# Reading a nanobody interface with Cmr5

The target is Cmr5 from Bacillota, a protein associated with the CRISPR type III-B/RAMP module. Its binding site spans helices and adjoining loops, where hydrophobic side chains lie among acidic and basic ones.

Target sequence: MKTTRVGIENGRATFAFEAVKKAKEGGVKDFKAYRSYVKKMPSLIQVNGFGQALAFCFQKGKEYDAIYSTLRDWLKEKYKDKFKDKEFVEVVISLSSAEYRAWTMEALALLNWMRKFADGMAKQGE

Starting nanobody (VHH) sequence: EVQLVESGGGLVQPGGSLRLSCAASGFSLAFVSQIGWVRRAPGKGEELVARIISGLSLTSYADSVKGRFTISADISKNTAYLQMNSLRVEDTAVYYCAKSGKSLGDLGGLESYWGQGTLVTVSS

In silico complex, binder last:
Amino acid sequence: MKTTRVGIENGRATFAFEAVKKAKEGGVKDFKAYRSYVKKMPSLIQVNGFGQALAFCFQKGKEYDAIYSTLRDWLKEKYKDKFKDKEFVEVVISLSSAEYRAWTMEALALLNWMRKFADGMAKQGE
Amino acid sequence: EVQLVESGGGLVQPGGSLRLSCAASGFSLAFVSQIGWVRRAPGKGEELVARIISGLSLTSYADSVKGRFTISADISKNTAYLQMNSLRVEDTAVYYCAKSGKSLGDLGGLESYWGQGTLVTVSS
């Protein structure tokens, strides 16, 4: 299995671009809602904590589920051994404090790119 | 070997209720990431109806069934349930129990494990 990822910030920007592109191209039913939710996620994480923000996304489903899945897949690429058949939110709530902070920072960094790409793709389609 | 066996389908009048069961084997619901229900109706694609992370009692529902359907799990019986109340004609479908594989958060994905399905018909 290939573990190498290239590009800006170890491929973070590319991963975010492909995730937003997939959403725009039919991966979600309402891209306008998806864009709005991506923009709200950093505040949800910073105010409520990463674990609670993920539980919220799972419970809401719909376009939030696409965001949940994107965050999970990115973190799973970086921390494959931590997942070991566990659900994403279950993994997050079991992390050490140092791991939790590191994963939170990584999620916020990915979301920053996702916001930029979602804005860019919405303007192209609007 | 992962196996999911659905039961409880049948014919019911609009406004009625049914309870679907999904008996699981080859894994424990105590340690499963997600289990849930997907339905397929003629002329429609697949719809993720409800899902649960049984270890956390964390649930999620399609808007079309919120307030009417309830998913639950009984760890001791290794069985998931879908209580369907206030049934409508548009709920007519084959209902499949599904368990997430390696791809979490999307029970309709390619790596999900599926049961054989149970038919629910809502008709006068």
């Amino acid at each position: 299995m290939k573990t190498t990822r290239v590009g800006i910030e170890n491929g973070r920007a590319t991963f975010a671009f492909e995730a937003v592109k997939k959403a725009k191209e039919g991966g979600v039913k309402d891209f306008k809602a998806y864009r709005s939710y991506v923009k709200k996620m950093p505040s949800l994480i910073q105010v409520n904590g990463f674990g609670q923000a993920l539980a919220f996304c799972f419970q809401k489903g719909k376009e939030y589920d696409a965001i949940y899945s994107t965050l999970r897949d990115w973190l799973k690429e970086k921390y494959k051994d931590k997942f070991k058949d566990k659900e994403f939110v279950e993994v997050v709530i079991s992390l050490s404090s140092a791991e939790y902070r590191a994963w939170t920072m990584e999620a916020l960094a990915l979301l920053n790119w996702m916001r930029k790409f979602a804005d860019g793709m919405a303007k192209q389609g609007e | 070997e992962v196996q999911l066996v659905e039961s409880g389908g049948g014919l019911v009048q609009p406004g009625g209720s049914l309870r679907l069961s999904c008996a699981a084997s080859g894994f424990s619901l105590a340690f499963v990431s997600q289990i849930g229900w997907v339905r397929r109706a003629p002329g429609k694609g697949e719809e993720l109806v409800a899902r649960i992370i049984s270890g956390l009692s964390l649930t999620s529902y399609a808007d079309s069934v919120k307030g009417r359907f309830t998913i639950s799990a009984d760890i001791s019986k290794n069985t998931a349930y879908l209580q369907m109340n206030s049934l409508r004609v548009e709920d007519t479908a084959v209902y499949y129990c599904a368990k997430s594989g390696k791809s979490l958060g999307d029970l309709g994905g390619l790596e999900s494990y599926w049961g054989q399905g149970t038919l629910v018909t809502v008709s006068s």

All structures and binding outcomes here are computed, not measured. Numbering is sequential along each chain and follows no antibody scheme. Each mutant is built on the baseline, the best design so far, and compared with it.

## The binder's loops around target Phe58

If p.Gln34Gly/p.Gly105Tyr is introduced, binding is predicted to weaken. In CDR1, Gln34 rests against target Phe58 and hydrogen-bonds to target Glu87, while Gly105 in CDR3 grazes target Asp65. The mutant cannot be placed reliably, so the lost side chain or the added ring could be responsible.

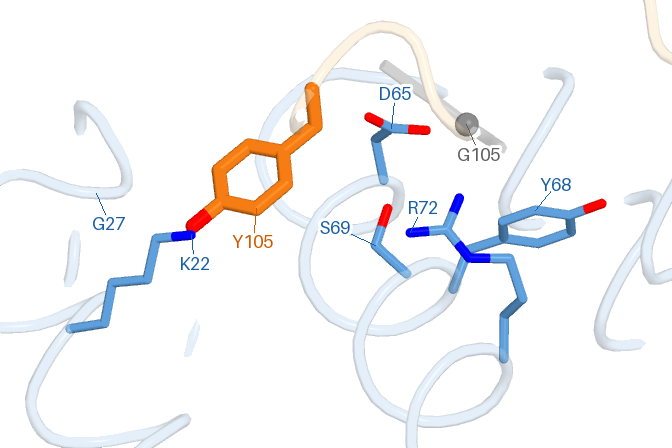
p.Gly105Tyr is overlaid on the baseline pose near target Asp65, Tyr68 and Arg72, with the old residue gray, the new orange and the target blue. The close-ups each come from a single predicted structure, whose polar contacts are dashed; a bond that most other predictions lack is treated as absent in the text.

Against the baseline, p.Ser33Asn/p.Thr59Tyr lowers predicted affinity. Ser33 in CDR1 has no stable partner, and Thr59 in CDR2 only brushes target Phe58 and Gln59. These faint contacts do not explain the loss, and the mutant's pose is uncertain.

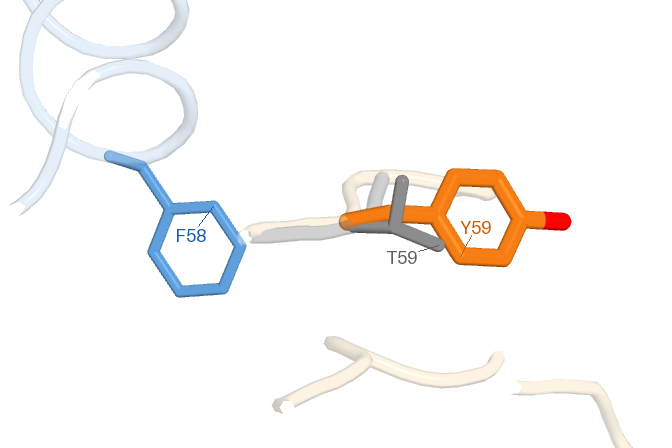
p.Thr59Tyr is overlaid on the baseline pose beside target Phe58.

The p.Arg51Tyr/p.Thr59His mutant loses much of its predicted affinity. Arg51 in CDR2 lies against target Phe58, hydrogen-bonds to its backbone and forms a salt bridge with target Asp65. Tyrosine lacks the charge for that bridge, a plausible cause, although His59 may contribute and no dependable pose emerges.

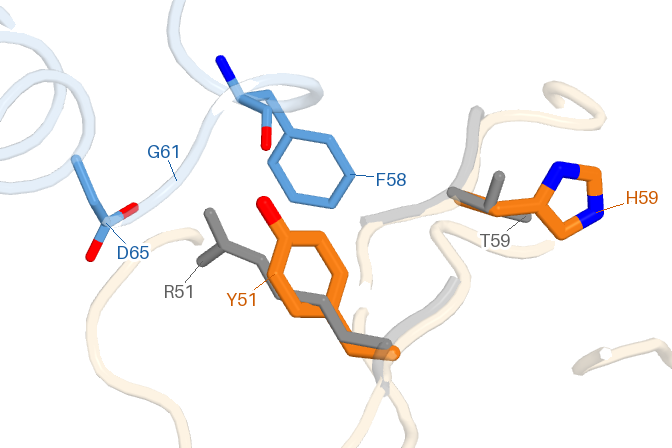
p.Arg51Tyr/p.Thr59His is overlaid on the baseline pose near target Phe58, Gly61 and Asp65.

## CDR3 and CDR1 along the charged rim

If p.Ser100Lys is introduced, binding is expected to stay about the same. Ser100 in CDR3 makes no lasting contact, whereas the lysine sits near the like charge of target Arg72. Binder Leu104 gains contact with target Lys76, perhaps offsetting the repulsion. The baseline is unchanged.

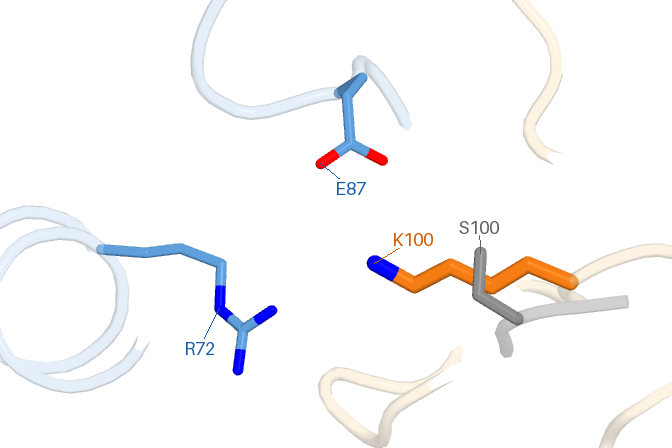
p.Ser100Lys is shown with target Arg72 and Glu87.

Relative to the baseline, p.Ser103Trp/p.Asp106Gln lowers computed affinity. Both original CDR3 residues skim target Arg72, and the mutant has no trustworthy placement. Tryptophan may be too bulky, or removing a negative charge near arginine may be costly.

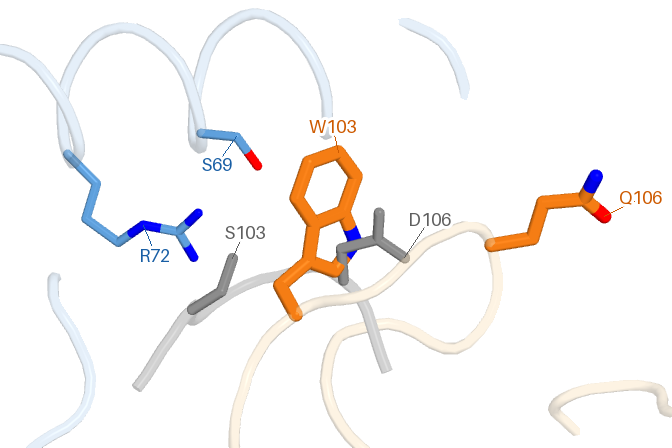
p.Ser103Trp/p.Asp106Gln is shown with target Ser69 and Arg72.

The p.Ser33His/p.Gln34Met mutant loses predicted affinity. Methionine cannot reproduce the hydrogen bond from Gln34 to target Glu87, and histidine enlarges a previously unengaged neighbor. With the pose unresolved, neither mutation can be blamed alone.

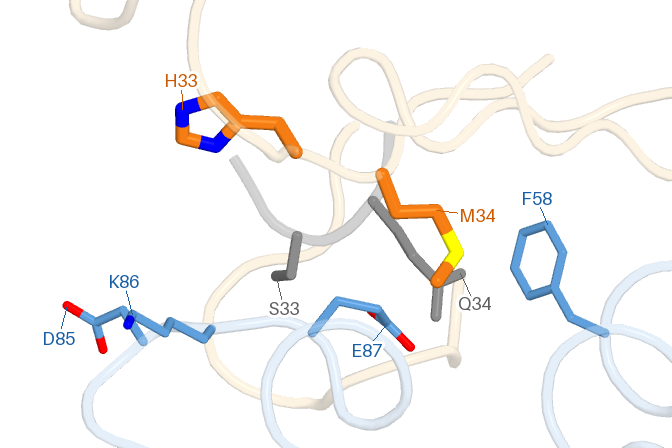
p.Ser33His/p.Gln34Met is shown with target Phe58, Asp85, Lys86 and Glu87.

If p.Leu104Glu is introduced, modelled binding stays about the same. Leu104 in CDR3 has no consistent partner, and glutamate only grazes target Arg72 and Asp73, forming no salt bridge. The starting design remains the baseline.

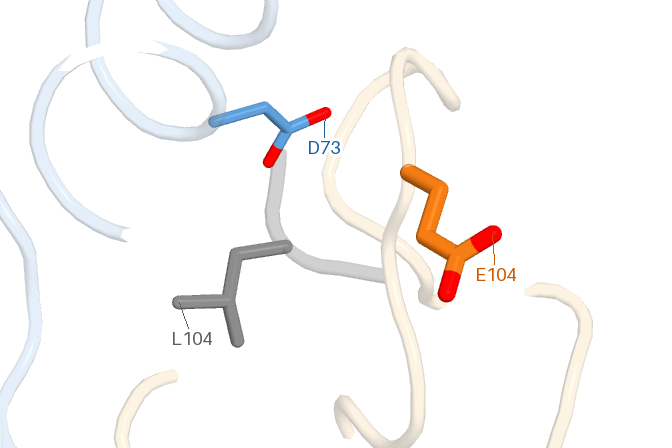
p.Leu104Glu is shown near target Asp73, with the old binder overlaid on the new pose.

Against the baseline, p.Gln34Met/p.Ser100Lys greatly raises predicted affinity. Met34 gives up the hydrogen bond to target Glu87 but stays against target Phe58, where a flexible, nonpolar side chain suits the aromatic ring. Lys100 now lies along target Lys86 and Glu87, forming a salt bridge with the latter.

Lys100 alone is neutral, and Met34 fares poorly alongside His33, so the benefit appears to depend on context. Perhaps lysine takes over the partner that glutamine releases. Both mutations enter the baseline.

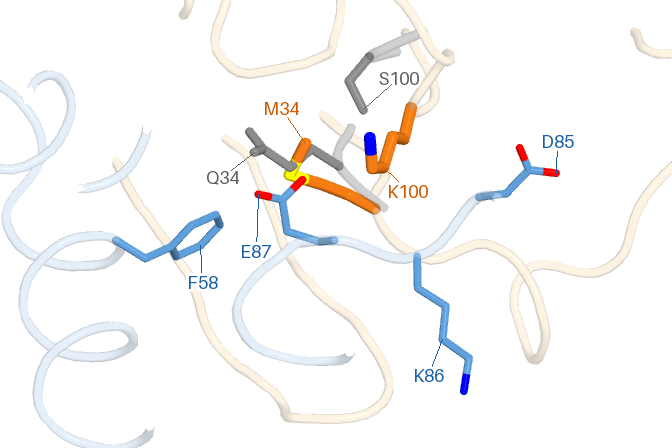
p.Gln34Met/p.Ser100Lys is shown with target Phe58, Lys86 and Glu87.

The p.Phe31Asp/p.Leu104Glu mutant gains predicted affinity. Leu104, now resting against target Asp73, becomes a glutamate that forms salt bridges with target Arg72 and Lys76, while Lys100 loses its bridge. The new charge pairing could explain why a formerly neutral mutation suits this background. Position 31 in CDR1 makes no stable contact either way, but its contribution cannot be excluded. Both mutations are carried forward.

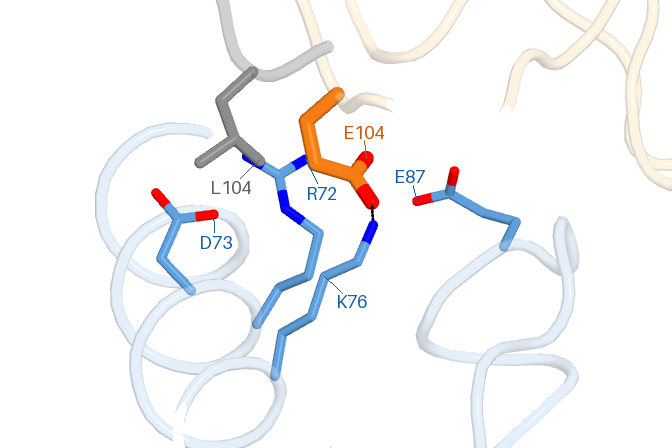
p.Leu104Glu is shown with target Arg72, Asp73 and Lys76.

## CDR3, CDR2 and the seating of the binder

If p.Gly101Phe is introduced, binding is predicted to weaken. Gly101 in CDR3 brushes target Asp85, but phenylalanine finds no lasting partner. The pose shifts, loosening Lys100 from target Glu87 and Glu104 from target Arg72. The loop may need glycine's flexibility here.

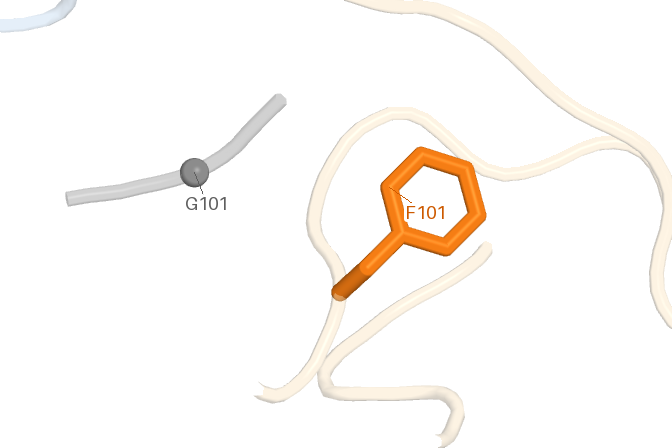
p.Gly101Phe is shown with the old binder overlaid on the new pose and no target residue close enough to draw.

Compared with the baseline, p.Ile53Leu/p.Glu104Asp lowers expected affinity. Leu53 in CDR2 retains contact with target Phe58 and Glu87 in a shifted pose. Asp104 keeps the salt bridge to target Lys76 but loses target Arg72, possibly through its shorter reach. Either mutation could carry the cost.

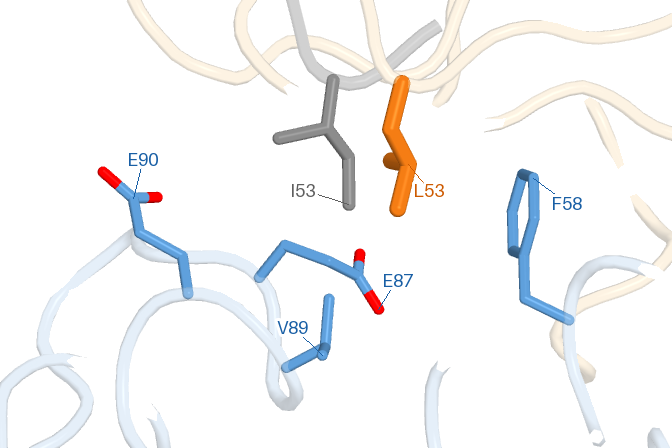
p.Ile53Leu, from the double mutant, is shown with target Phe58, Glu87 and Glu90.

The p.Gly108Asn mutant gains computed affinity. This CDR3 position moves from a glancing contact with target Glu87 to one with target Asp65, so the benefit is probably indirect. As the binder resettles, Ser33 trades its earlier contacts for a hydrogen bond to the target's Glu87 side chain. Binder Arg51 and Ser60 gain hydrogen bonds to the backbone of target Phe58 and Gln59, respectively. Asn108 joins the baseline.

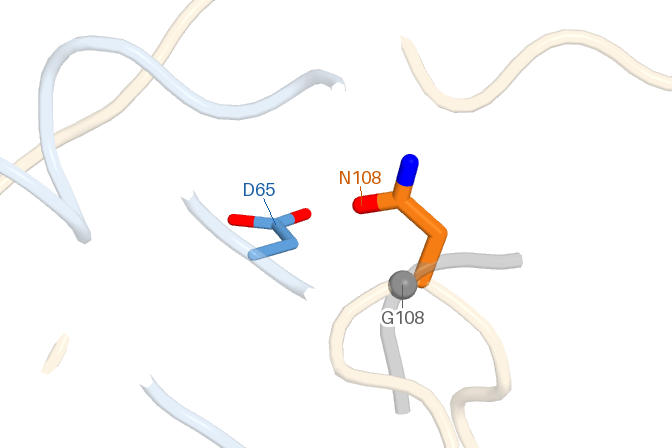
p.Gly108Asn is shown near target Asp65, with the old binder overlaid on the new pose.

## Around target Glu87 and Glu90

If p.Asp31Phe/p.Ser33Gly is introduced, predicted binding weakens sharply. Phe31 removes a like charge near target Asp85 but finds no partner. Gly33 replaces serine's hydrogen bond to target Glu87 with a backbone-to-backbone bond to target Asp85. Binder Ser103 also loses its bonds to target Lys76 and Glu87, suggesting that CDR1 changes reach CDR3.

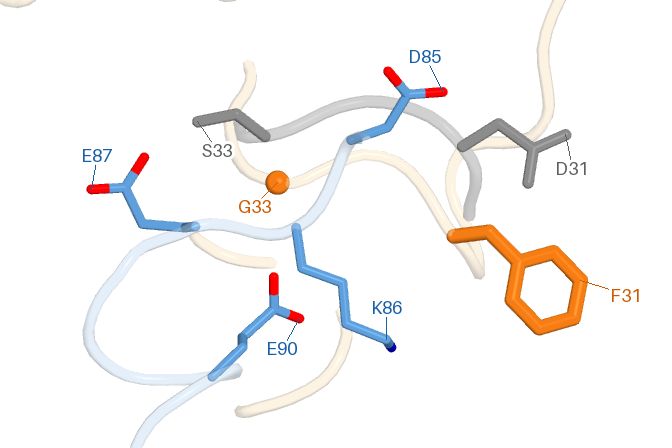
p.Asp31Phe/p.Ser33Gly is shown with target Asp85, Glu87 and Glu90.

Against the baseline, p.Ser33Lys greatly lowers modelled affinity. Despite the acidic neighborhood, lysine settles against target Lys86, and serine's bond to target Glu87 disappears. Ser103 again loses its hold, and the return of Lys100's salt bridge does not compensate. A small hydroxyl side chain seems to suit position 33 better.

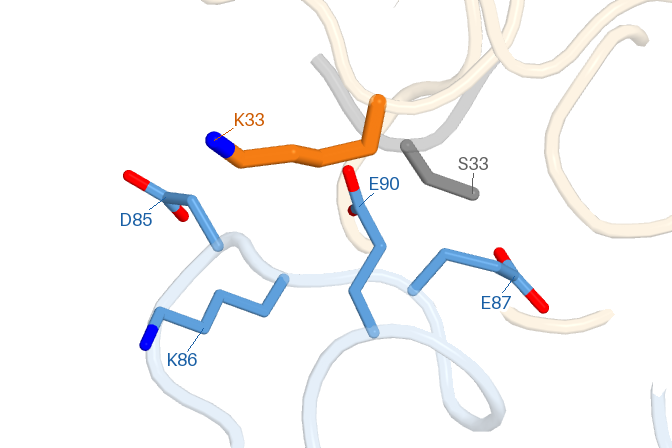
p.Ser33Lys is shown with target Asp85, Lys86 and Glu87.

The p.Gly55Ser mutant loses predicted affinity. In CDR2, a faint contact with target Glu90 becomes a hydrogen bond. However, Ser33 lets go of the target's Glu87 side chain for other partners, and Ser60 separates from target Gln59. The added bond apparently fails to repay that rearrangement.

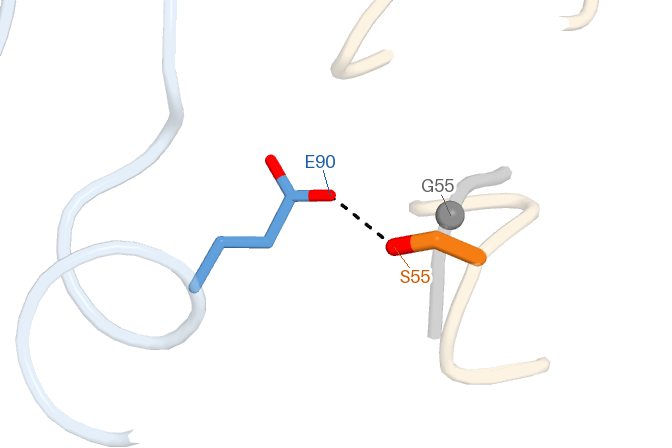
p.Gly55Ser is shown with target Glu90.

If p.Ile53Leu is introduced alone, binding is expected to weaken greatly. Ile53 fits against target Phe58, Glu87 and Glu90, whereas leucine misses Glu90. Binder Leu56 loses target Ile93, and Ser33 and Ser103 lose hydrogen bonds. Because the two side chains are isomers, branching is the likely issue.

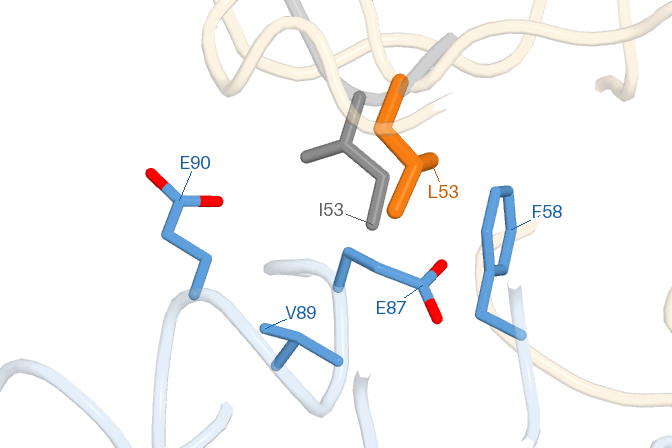
p.Ile53Leu is shown with target Phe58, Glu87, Val89 and Glu90.

The p.Glu104Trp mutant suffers a large loss of predicted affinity. Tryptophan spreads across target Lys76, Lys86 and Glu87 but forfeits glutamate's salt bridge to that Lys76. The pose shifts and Ser103 loses hydrogen bonds, suggesting that broader contact cannot replace the polar pairing.

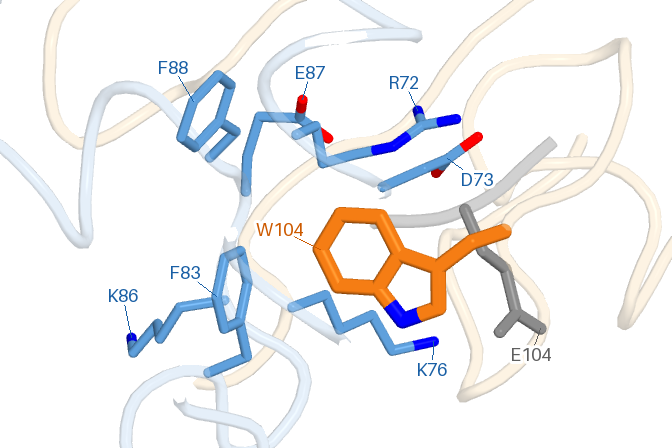
p.Glu104Trp is shown with target Arg72, Lys76, Lys86 and Glu87.

## The whole interface

The best design carries p.Phe31Asp/p.Gln34Met/p.Ser100Lys/p.Leu104Glu/p.Gly108Asn. It has a confidently modelled interface and is predicted to bind far better than the start.

Final sequence: EVQLVESGGGLVQPGGSLRLSCAASGFSLADVSMIGWVRRAPGKGEELVARIISGLSLTSYADSVKGRFTISADISKNTAYLQMNSLRVEDTAVYYCAKKGKSEGDLNGLESYWGQGTLVTVSS

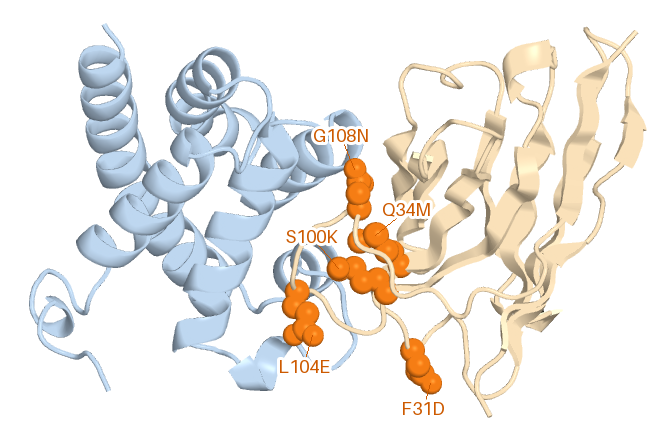
The final complex shows the target in pale blue, the binder in pale orange and the side chains changed from the start as orange spheres.

The predictions favor a binder that surrounds target Phe58 with nonpolar Met34, Ile53 and Leu58, while Leu56 reaches target Val89 and Ile93. Binder Arg51 and Ser60 secure the backbone at target Phe58, and Leu107 lies against target Tyr68.

Around this core, they favor matched charges: binder Arg51 with target Asp65, framework Asp63 with target Lys62, and binder Glu104 with target Lys76. Small hydroxyl side chains at binder positions 33 and 103 engage target Glu87. Asp31, Lys100 and Asn108 belong to the favored combination, though the final contacts do not explain their value.

The predictions disfavor leucine at binder position 53, lysine at 33, serine at 55, phenylalanine at 101 and tryptophan at 104. Replacing Arg51 or enlarging Ser103 also looks risky, though only double mutants test this. Above all, they argue against adding a contact at the expense of the hydrogen bonds around target Glu87.